# Substitutions in a nanobody designed against thioredoxin

Our target is thioredoxin: MLLKTQSMPIEIVKIHSAEEFKQLKSDYSEKILIIDFWAVWCSPCMMFAPVFEKLQKELYKEFIFVKVNVDEVGAIAQEYRITGIPTTLFIKNDKVIHKVVGAVNEDHLRRVLEKLRSFT

Our starting nanobody, numbered sequentially like the target: QVQLQESGGGLVQAGGSLRLSCAGSGRTDSIVVMAWFRQAPGKEREFVSSIFLPTGLTVYRDSVKGRFTIARDNAANAVYLQMNSLKPEDTAVYYCAAARNMVGLKYWGQGTQVTVSS

The predicted pose of the binder on its target:
């Protein structure tokens, strides 16, 4: 009997194309993808980054943490109608299940994740 | 809409300093980010520094941190880039850019040449 195991990424997944993003959603459709939309010129994004990184290091076995640079792959930001960065998008089964706009603190993001854990 | 004009470029010896200015005109009251990019011949345009005007929060590319300072001047929606300890690798056309919202830098200046000789 062949057991198929789905390895959770150990690092933040950096998306460089729409094709990579589509593949990621297909590979981890049953998991919650947590997507940070950002740009290098976005100072509030830089304030948020340590929060995102800290949670990824703690929770990578449970959630898929993803970064999308809106200047590199603008088509993804347009698809999800991102109107301000930083924005954190939460996707499961190819559907947006939650959205957070702005540089939120760690406690806020943890409360969101706690709510989403109970959501099927 | 918004027009951006860079000034202050020129030729300088390595170790020297230059100050670039970016003045905005037109509908500048809603600008939330001003930024500097640069492009050397044969290279892609690269980020240098930005300032988020509502809070004054700044970002610098690593290679210029400690040498370059972006700051808002007394006029709203105008910024300068103080460039110290200049190196030949800083040679590029420097572009000012601005955004009205946190989605994209939609307004760009024409650029000003900075040349650092050894």
């Amino acid at each position: 009997m062949l057991l198929k195991t789905q390895s959770m990424p150990i690092e933040i997944v950096k998306i460089h194309s729409a094709e990579e993003f589509k593949q990621l959603k297909s590979d981890y459709s049953e998991k919650i993808l947590i997507i940070d939309f950002w740009a290098v010129w976005c100072s509030p994004c830089m304030m948020f980054a340590p929060v995102f990184e800290k949670l990824q290091k703690e929770l990578y076995k449970e959630f898929i943490f993803v970064k999308v640079n809106v200047d590199e792959v603008g088509a993804i930001a347009q698809e999800y109608r991102i109107t301000g960065i930083p924005t954190t998008l939460f996707i499961k089964n190819d559907k947006v299940i939650h959205k957070v706009v702005g540089a939120v603190n760690e406690d806020h993001l943890r409360r969101v994740l706690e709510k989403l854990r109970s959501f099927t | 809409q918004v027009q951006l004009q860079e000034s202050g470029g020129g030729l300088v010896q390595a170790g020297g300093s230059l100050r670039l200015s970016c003045a905005g005109s037109g509908r500048t009251d809603s600008i939330v980010v001003m930024a500097w990019f640069r492009q050397a011949p044969g290279k892609e345009r690269e980020f240098v520094s930005s300032i988020f005007l509502p809070t004054g929060l700044t970002v610098y590319r690593d290679s210029v941190k400690g040498r370059f300072t972006i700051a808002r001047d007394n006029a709203a929606n105008a910024v300068y880039l103080q460039m110290n300890s200049l190196k030949p690798e800083d040679t590029a056309v420097y572009y000012c850019a601005a955004a009205r919202n946190m989605v994209g830098l939609k307004y760009w200046g024409q650029g000003t040449q900075v040349t650092v000789s050894s």

Every structure and every effect here comes from a computer prediction, and none has been confirmed by experiment.

## CDR3 and CDR2

We begin with the binder's Val103 to Arg and Leu105 to Arg, both in CDR3: a far worse binder, by prediction. In the starting design, Val103 rests against the target's Thr83 and Leu105 against its Trp41. With the arginines, the nanobody can no longer be placed reliably. Long, charged side chains may be poor replacements for compact, greasy ones, though we can't say which substitution matters. The starting design remains our template, the best so far and the one we build on.

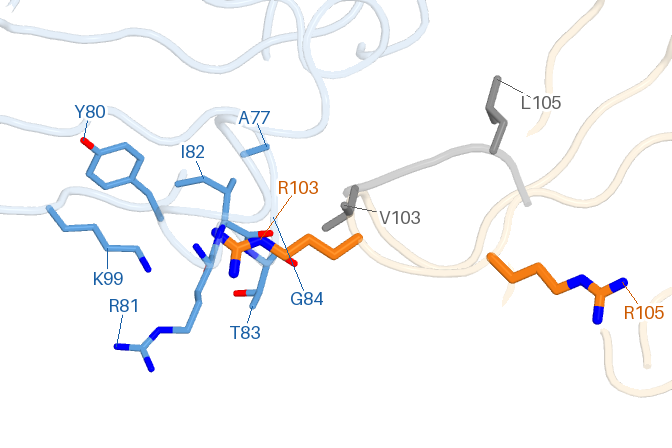
Val103 to Arg and Leu105 to Arg, laid onto the earlier pose near the target's Ile82, Thr83 and Gly84, with old side chains gray, new ones orange and target residues blue. Each close-up shows one of several predicted models, with close polar atoms joined by dashes; the text follows the consensus of the predictions, so the two can differ.

Here's what Val59 to Met, in CDR2, does to this binder: it sharply lowers predicted affinity. Valine lies against the target's Ser43 and Met46, and so does methionine, so the contacts don't explain the loss. Perhaps a short, branched side chain fits better than a long, flexible one. We keep the valine.

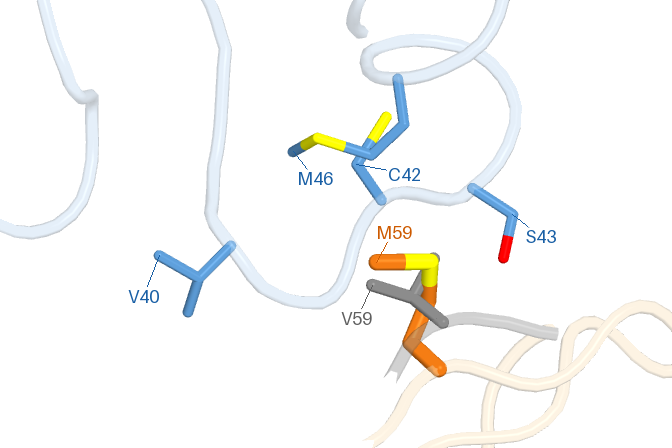
Val59 to Met, with the target's Val40, Cys42, Ser43 and Met46.

When we apply Val103 to Ile and Gly104 to Arg, contact with the target should strengthen. Where valine met the target's Thr83, the slightly longer isoleucine meets Val70 and Ile82, hydrophobic partners well suited to it. Position 104 only grazes the target's Trp41, as glycine or as arginine. That makes isoleucine the tempting explanation, but the substitutions are not tested apart. Both go into the new template.

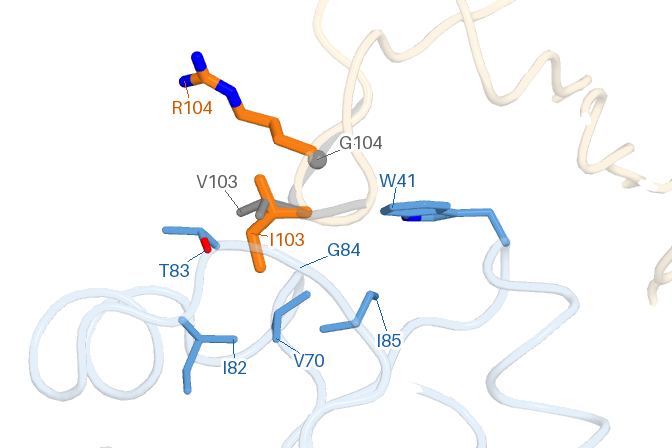
Val103 to Ile and Gly104 to Arg, with the target's Trp41, Val70, Ile82 and Thr83.

So, the Met102 to Ser variant versus the template: the variant is expected to bind more weakly. This CDR3 methionine nestles among the target's Trp41, Cys42, Pro44 and Ile85, and its backbone hydrogen-bonds to the backbone of Ile85. Serine merely brushes Trp41 and Thr83, and the hydrogen bond is gone. The long nonpolar side chain probably both fills this space and holds the loop where its backbone can bond. Methionine stays.

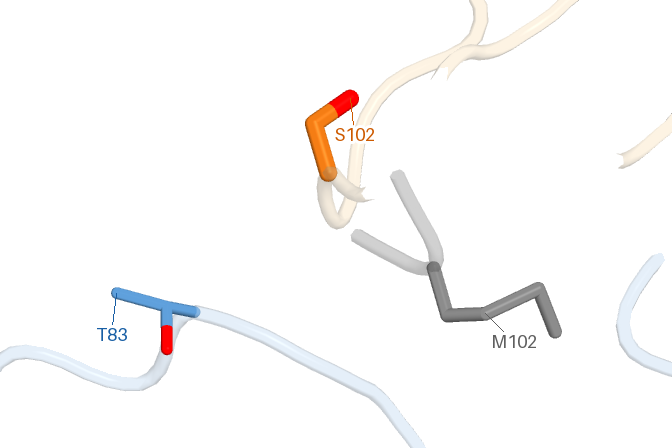
Met102 to Ser, with the old binder laid onto the new pose beside the target's Thr83.

## Around the target's Trp41 and Ser43

For Leu57 to Tyr and Leu105 to Tyr, the prediction reads: strongly affinity-reducing. In the template, CDR2's Leu57 touches the target's Ser43 and Met47 and makes a backbone hydrogen bond to Ser43, while Leu105 leans on Trp41. With both tyrosines, no dependable arrangement of the complex emerges. Either ring could be too bulky, and this step alone can't tell us. We keep neither.

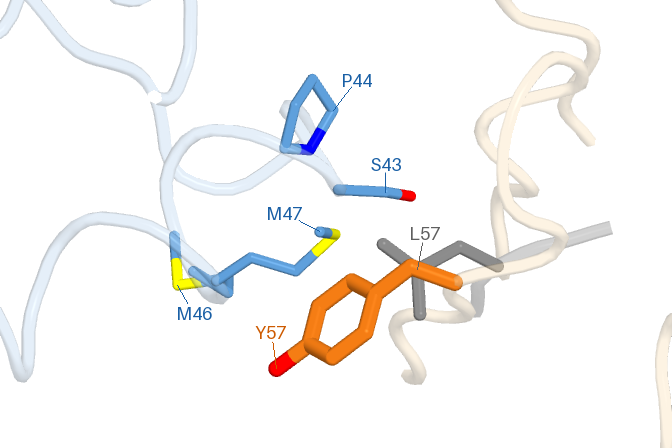
Leu57 to Tyr, with the target's Ser43, Pro44, Met46 and Met47.

Next, Leu57 to Gly: a better binder, as modelled. Glycine gives up leucine's hydrogen bond to the target's Ser43 and its contact with Met47, leaving only a faint touch on Ser43. Notice that the design improves while losing contacts, so they can't account for the gain. Glycine's backbone freedom, or simply its small size, may let CDR2 settle more comfortably. Gly57 joins the template.

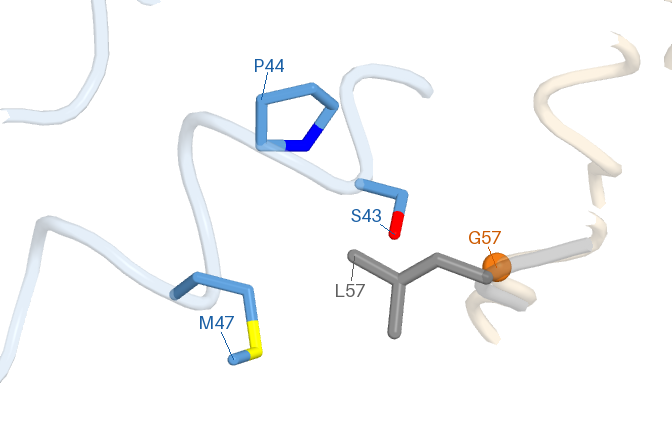
Leu57 to Gly, with the target's Ser43, Pro44 and Met47.

What does Phe52 to Trp, also in CDR2, do to this binder? It lowers computed affinity by a large margin. Phenylalanine sits against the target's Pro44, and tryptophan keeps that contact and adds Ser43. Nothing in those contacts looks harmful, but the larger double ring may crowd the start of the target's helix. Phe52 remains.

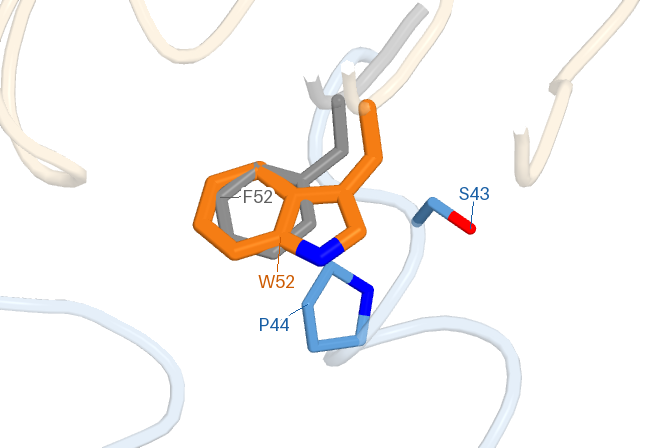
Phe52 to Trp, with the target's Ser43 and Pro44.

With Met102 to Val and Leu105 to Lys, the hold on the target should weaken greatly. Both original residues touch the target's Trp41, and Met102 also reaches Cys42, Pro44 and Ile85. The variant's position on the target is too uncertain for us to read new contacts. Valine may be too short, and lysine may bring charge to a greasy spot, but we can't divide the blame. The template stands.

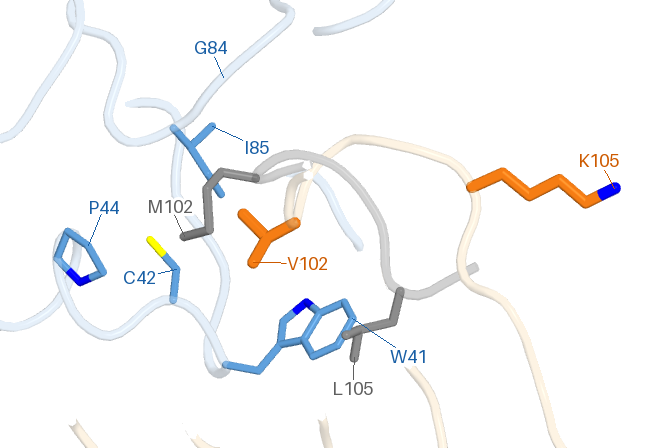
Met102 to Val and Leu105 to Lys, with the target's Trp41, Cys42, Pro44, Gly84 and Ile85.

Now the Leu105 to Tyr variant versus the template: the variant is predicted to bind far more weakly. Leucine lies against the target's Trp41, whereas with tyrosine the nanobody finds no convincing placement. This time the substitution stands alone, so it could be enough to explain the earlier result with two tyrosines. The site seems to suit a medium-sized aliphatic side chain, and we retain leucine.

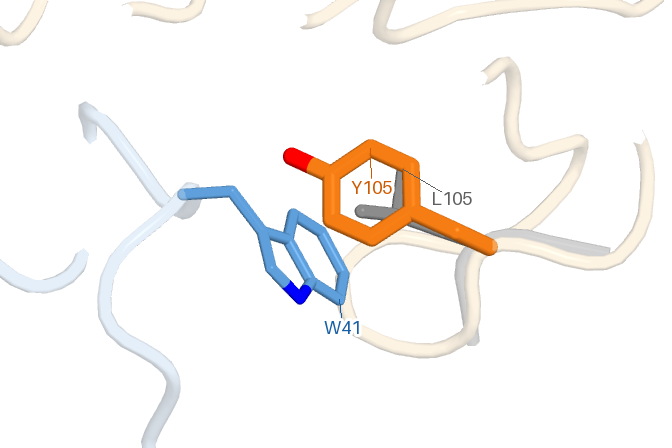
Leu105 to Tyr, laid onto the earlier pose beside the target's Trp41.

## CDR2 and the target's helix at Ser43

The forecast for Ser50 to Gly and Gly57 to Tyr: heavily affinity-reducing. Ser50, in CDR2, touches the target's Trp41 and hydrogen-bonds to its backbone, while glycine there has no lasting contact. Tyr57 restores the backbone hydrogen bond to the target's Ser43 and reaches Met47, and the binder's Val59 now meets Trp41. Those additions evidently don't compensate. Losing serine's hydroxyl, adding bulk at 57, or both could be responsible, and we carry neither forward.

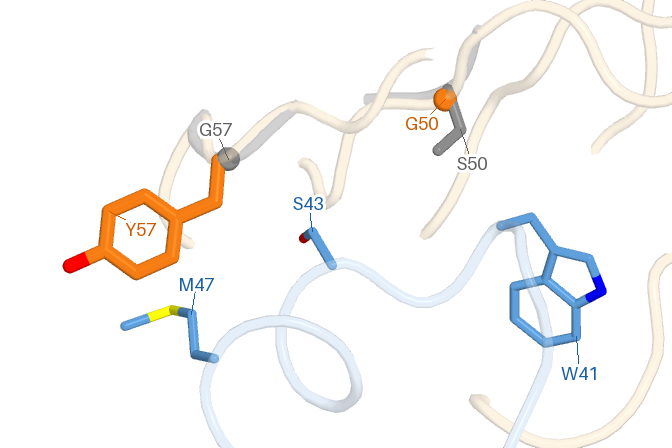
Ser50 to Gly and Gly57 to Tyr, with the target's Trp41, Ser43 and Met47.

Then Phe52 to Ile: essentially no change in predicted binding. The ring's contact with the target's Pro44 gives way to glancing touches on Trp41, Ser43 and Pro44. Apparently that ring contributes less than its position suggests. With nothing gained, the template keeps phenylalanine.

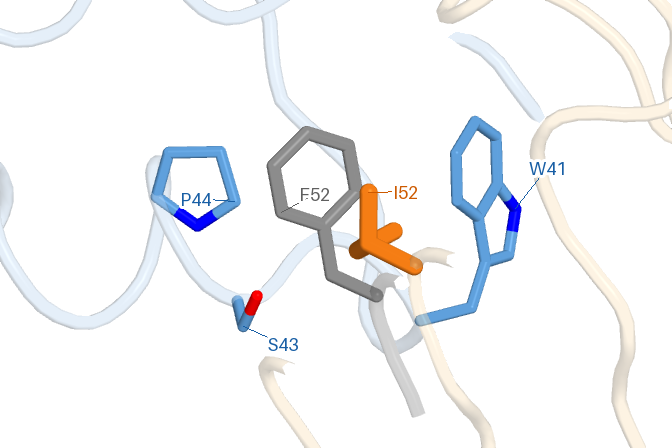
Phe52 to Ile, with the target's Trp41, Ser43 and Pro44.

Here's what Gly57 to Ile and Ile103 to Leu do together: they lower the expected affinity. Where glycine hardly meets the target, Ile57 recovers leucine's old contacts with Ser43 and Met47, hydrogen bond included. Leu103 keeps the target's Ile82 but trades Val70 for the more polar Thr83. Each substitution partly reverses a change in contacts that came with an earlier gain, so either could be the cause. We set both aside.

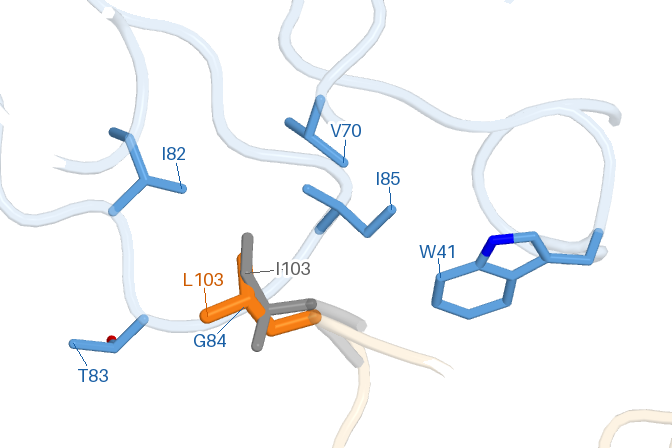
Ile103 to Leu, with the target's Val70, Ile82 and Thr83.

When we apply Phe52 to Tyr, the strength of binding should persist about unchanged. Tyrosine rests on the target's Pro44 just as phenylalanine does. Its hydroxyl picks up no new partner and seems to cost nothing, so the template stays as it is.

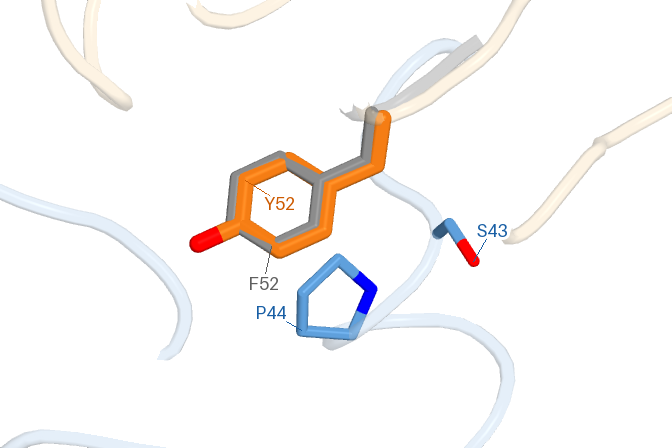
Phe52 to Tyr, with the target's Ser43 and Pro44.

So, the Phe52 to Ser variant versus the template: they are modelled to bind about equally. Serine loses the contact with the target's Pro44 and makes no consistent one of its own. This is firmer evidence that the ring is dispensable, although removing it brings no advantage and we leave it in place.

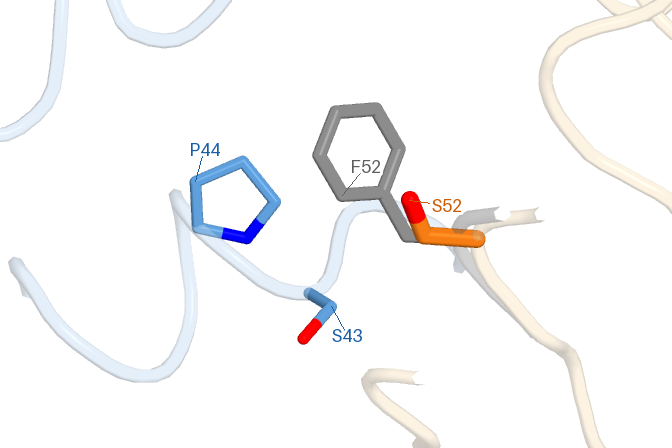
Phe52 to Ser, with the target's Ser43 and Pro44.

For Phe52 to Trp with Gly57 to Tyr, the computed verdict is: markedly affinity-reducing. Tryptophan keeps phenylalanine's contact with the target's Pro44. Tyrosine goes well beyond glycine's light touch, meeting Ser43 and Met47 and bonding to Ser43 through its backbone. Tryptophan alone already causes a large loss, so we learn little about tyrosine, except that its extra contacts bring no rescue. The template is unchanged.

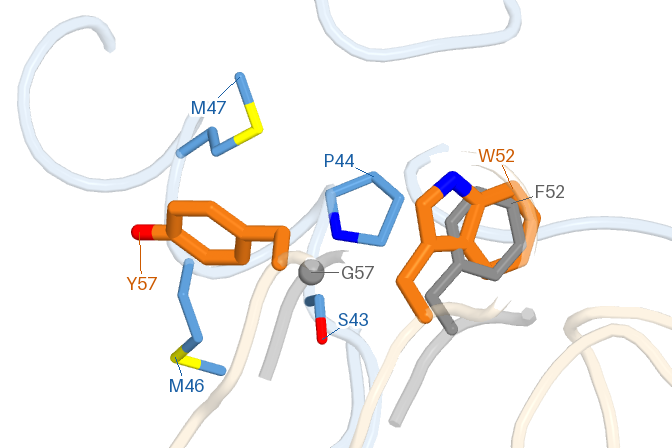
Phe52 to Trp and Gly57 to Tyr, with the target's Ser43, Pro44, Met46 and Met47.

## The three loops near the target's Trp41 and Pro44

Over in CDR1, Val33 to Lys: a much worse binder, according to the prediction. Valine is one of the nonpolar residues gathered around the target's Trp41, and with lysine the binding mode becomes uncertain. A long side chain with a charged tip probably can't be accommodated against that ring. We hold on to valine.

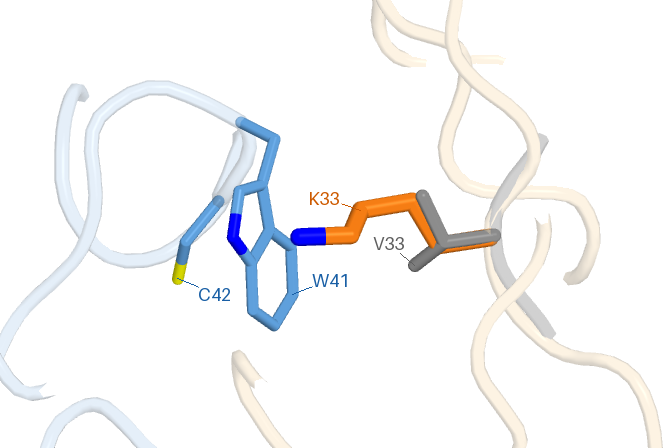
Val33 to Lys, laid onto the earlier pose near the target's Trp41 and Cys42.

And what does Phe52 to Asp do? It leaves predicted affinity roughly where it is. Aspartate lets go of the target's Pro44 and only skims Ser43. Even a negative charge is tolerated, which suggests that a small side chain here can stay in water, clear of the hydrophobic contacts. Again, the template keeps Phe52.

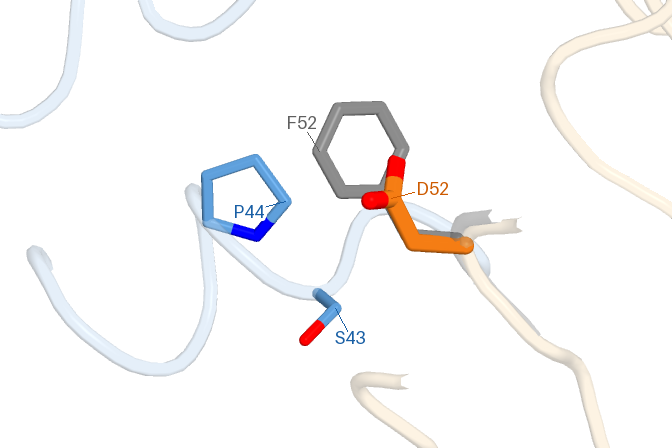
Phe52 to Asp, with the target's Ser43 and Pro44.

When we apply Ser50 to Glu and Arg104 to Pro, binding should weaken severely. In the template, Ser50 hydrogen-bonds to the backbone of the target's Trp41, and Arg104 is at the fringe of that same residue. The variant yields no trustworthy placement. Glutamate may be too large and charged for serine's spot, and proline may distort CDR3, but their effects can't be separated. Neither is adopted.

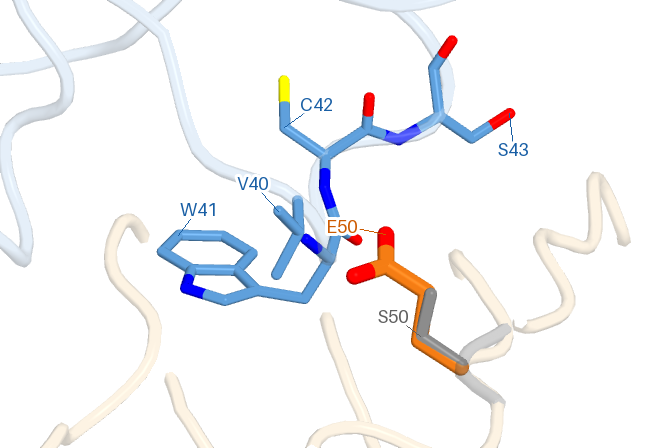
Ser50 to Glu, laid onto the earlier pose by the target's Val40, Trp41, Cys42 and Ser43.

## The interface as a whole

The best design overall carries Leu57 to Gly, Val103 to Ile and Gly104 to Arg. It is predicted to bind far better than the starting nanobody, and its modelled interface is a confident one.

Its sequence is: QVQLQESGGGLVQAGGSLRLSCAGSGRTDSIVVMAWFRQAPGKEREFVSSIFLPTGGTVYRDSVKGRFTIARDNAANAVYLQMNSLKPEDTAVYYCAAARNMIRLKYWGQGTQVTVSS

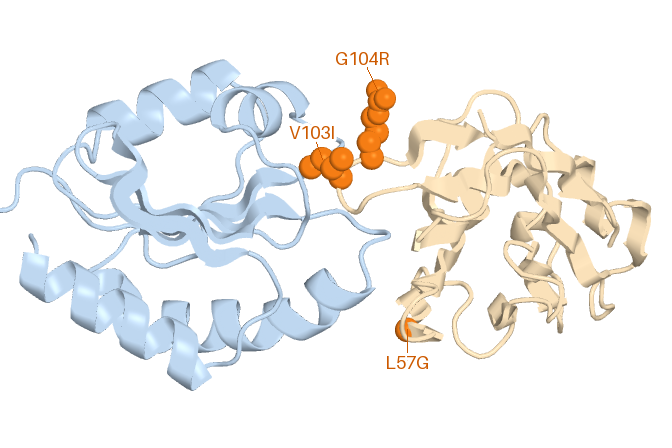
The whole final complex, with the target pale blue, the binder pale orange and the side chains that differ from the start as orange spheres.

So what does this thioredoxin want from a binder? Above all, the predictions favor a snug, mostly nonpolar surround for its Trp41. The binder supplies that with Val33, Leu105 and the framework's Phe47, which also touches the target's Val40 and is never varied here. Ser50 adds a small polar side chain that hydrogen-bonds to the Trp41 backbone, and both variants lacking it fare badly, though each has a second substitution.

In CDR3, they favor the long, nonpolar Met102, which lies among the target's Trp41, Cys42, Pro44 and Ile85 and bonds backbone to backbone with Ile85. Next to it they favor Ile103, against the target's Val70 and Ile82, together with Arg104.

In CDR2, they favor restraint: a compact valine at 59, against the target's Ser43 and Met46, and glycine at 57. Position 52 is permissive, with Phe, Tyr, Ile, Ser and Asp all about equal.

The clearest things to avoid, by prediction, are lysine at 33, tryptophan at 52, methionine at 59, serine at 102 and tyrosine at 105. Positive charge at 105 is also suspect, although it appears only in paired substitutions. On this surface the predictions favor a good fit around Trp41, and extra contacts along the neighboring helix are no guarantee of a better design.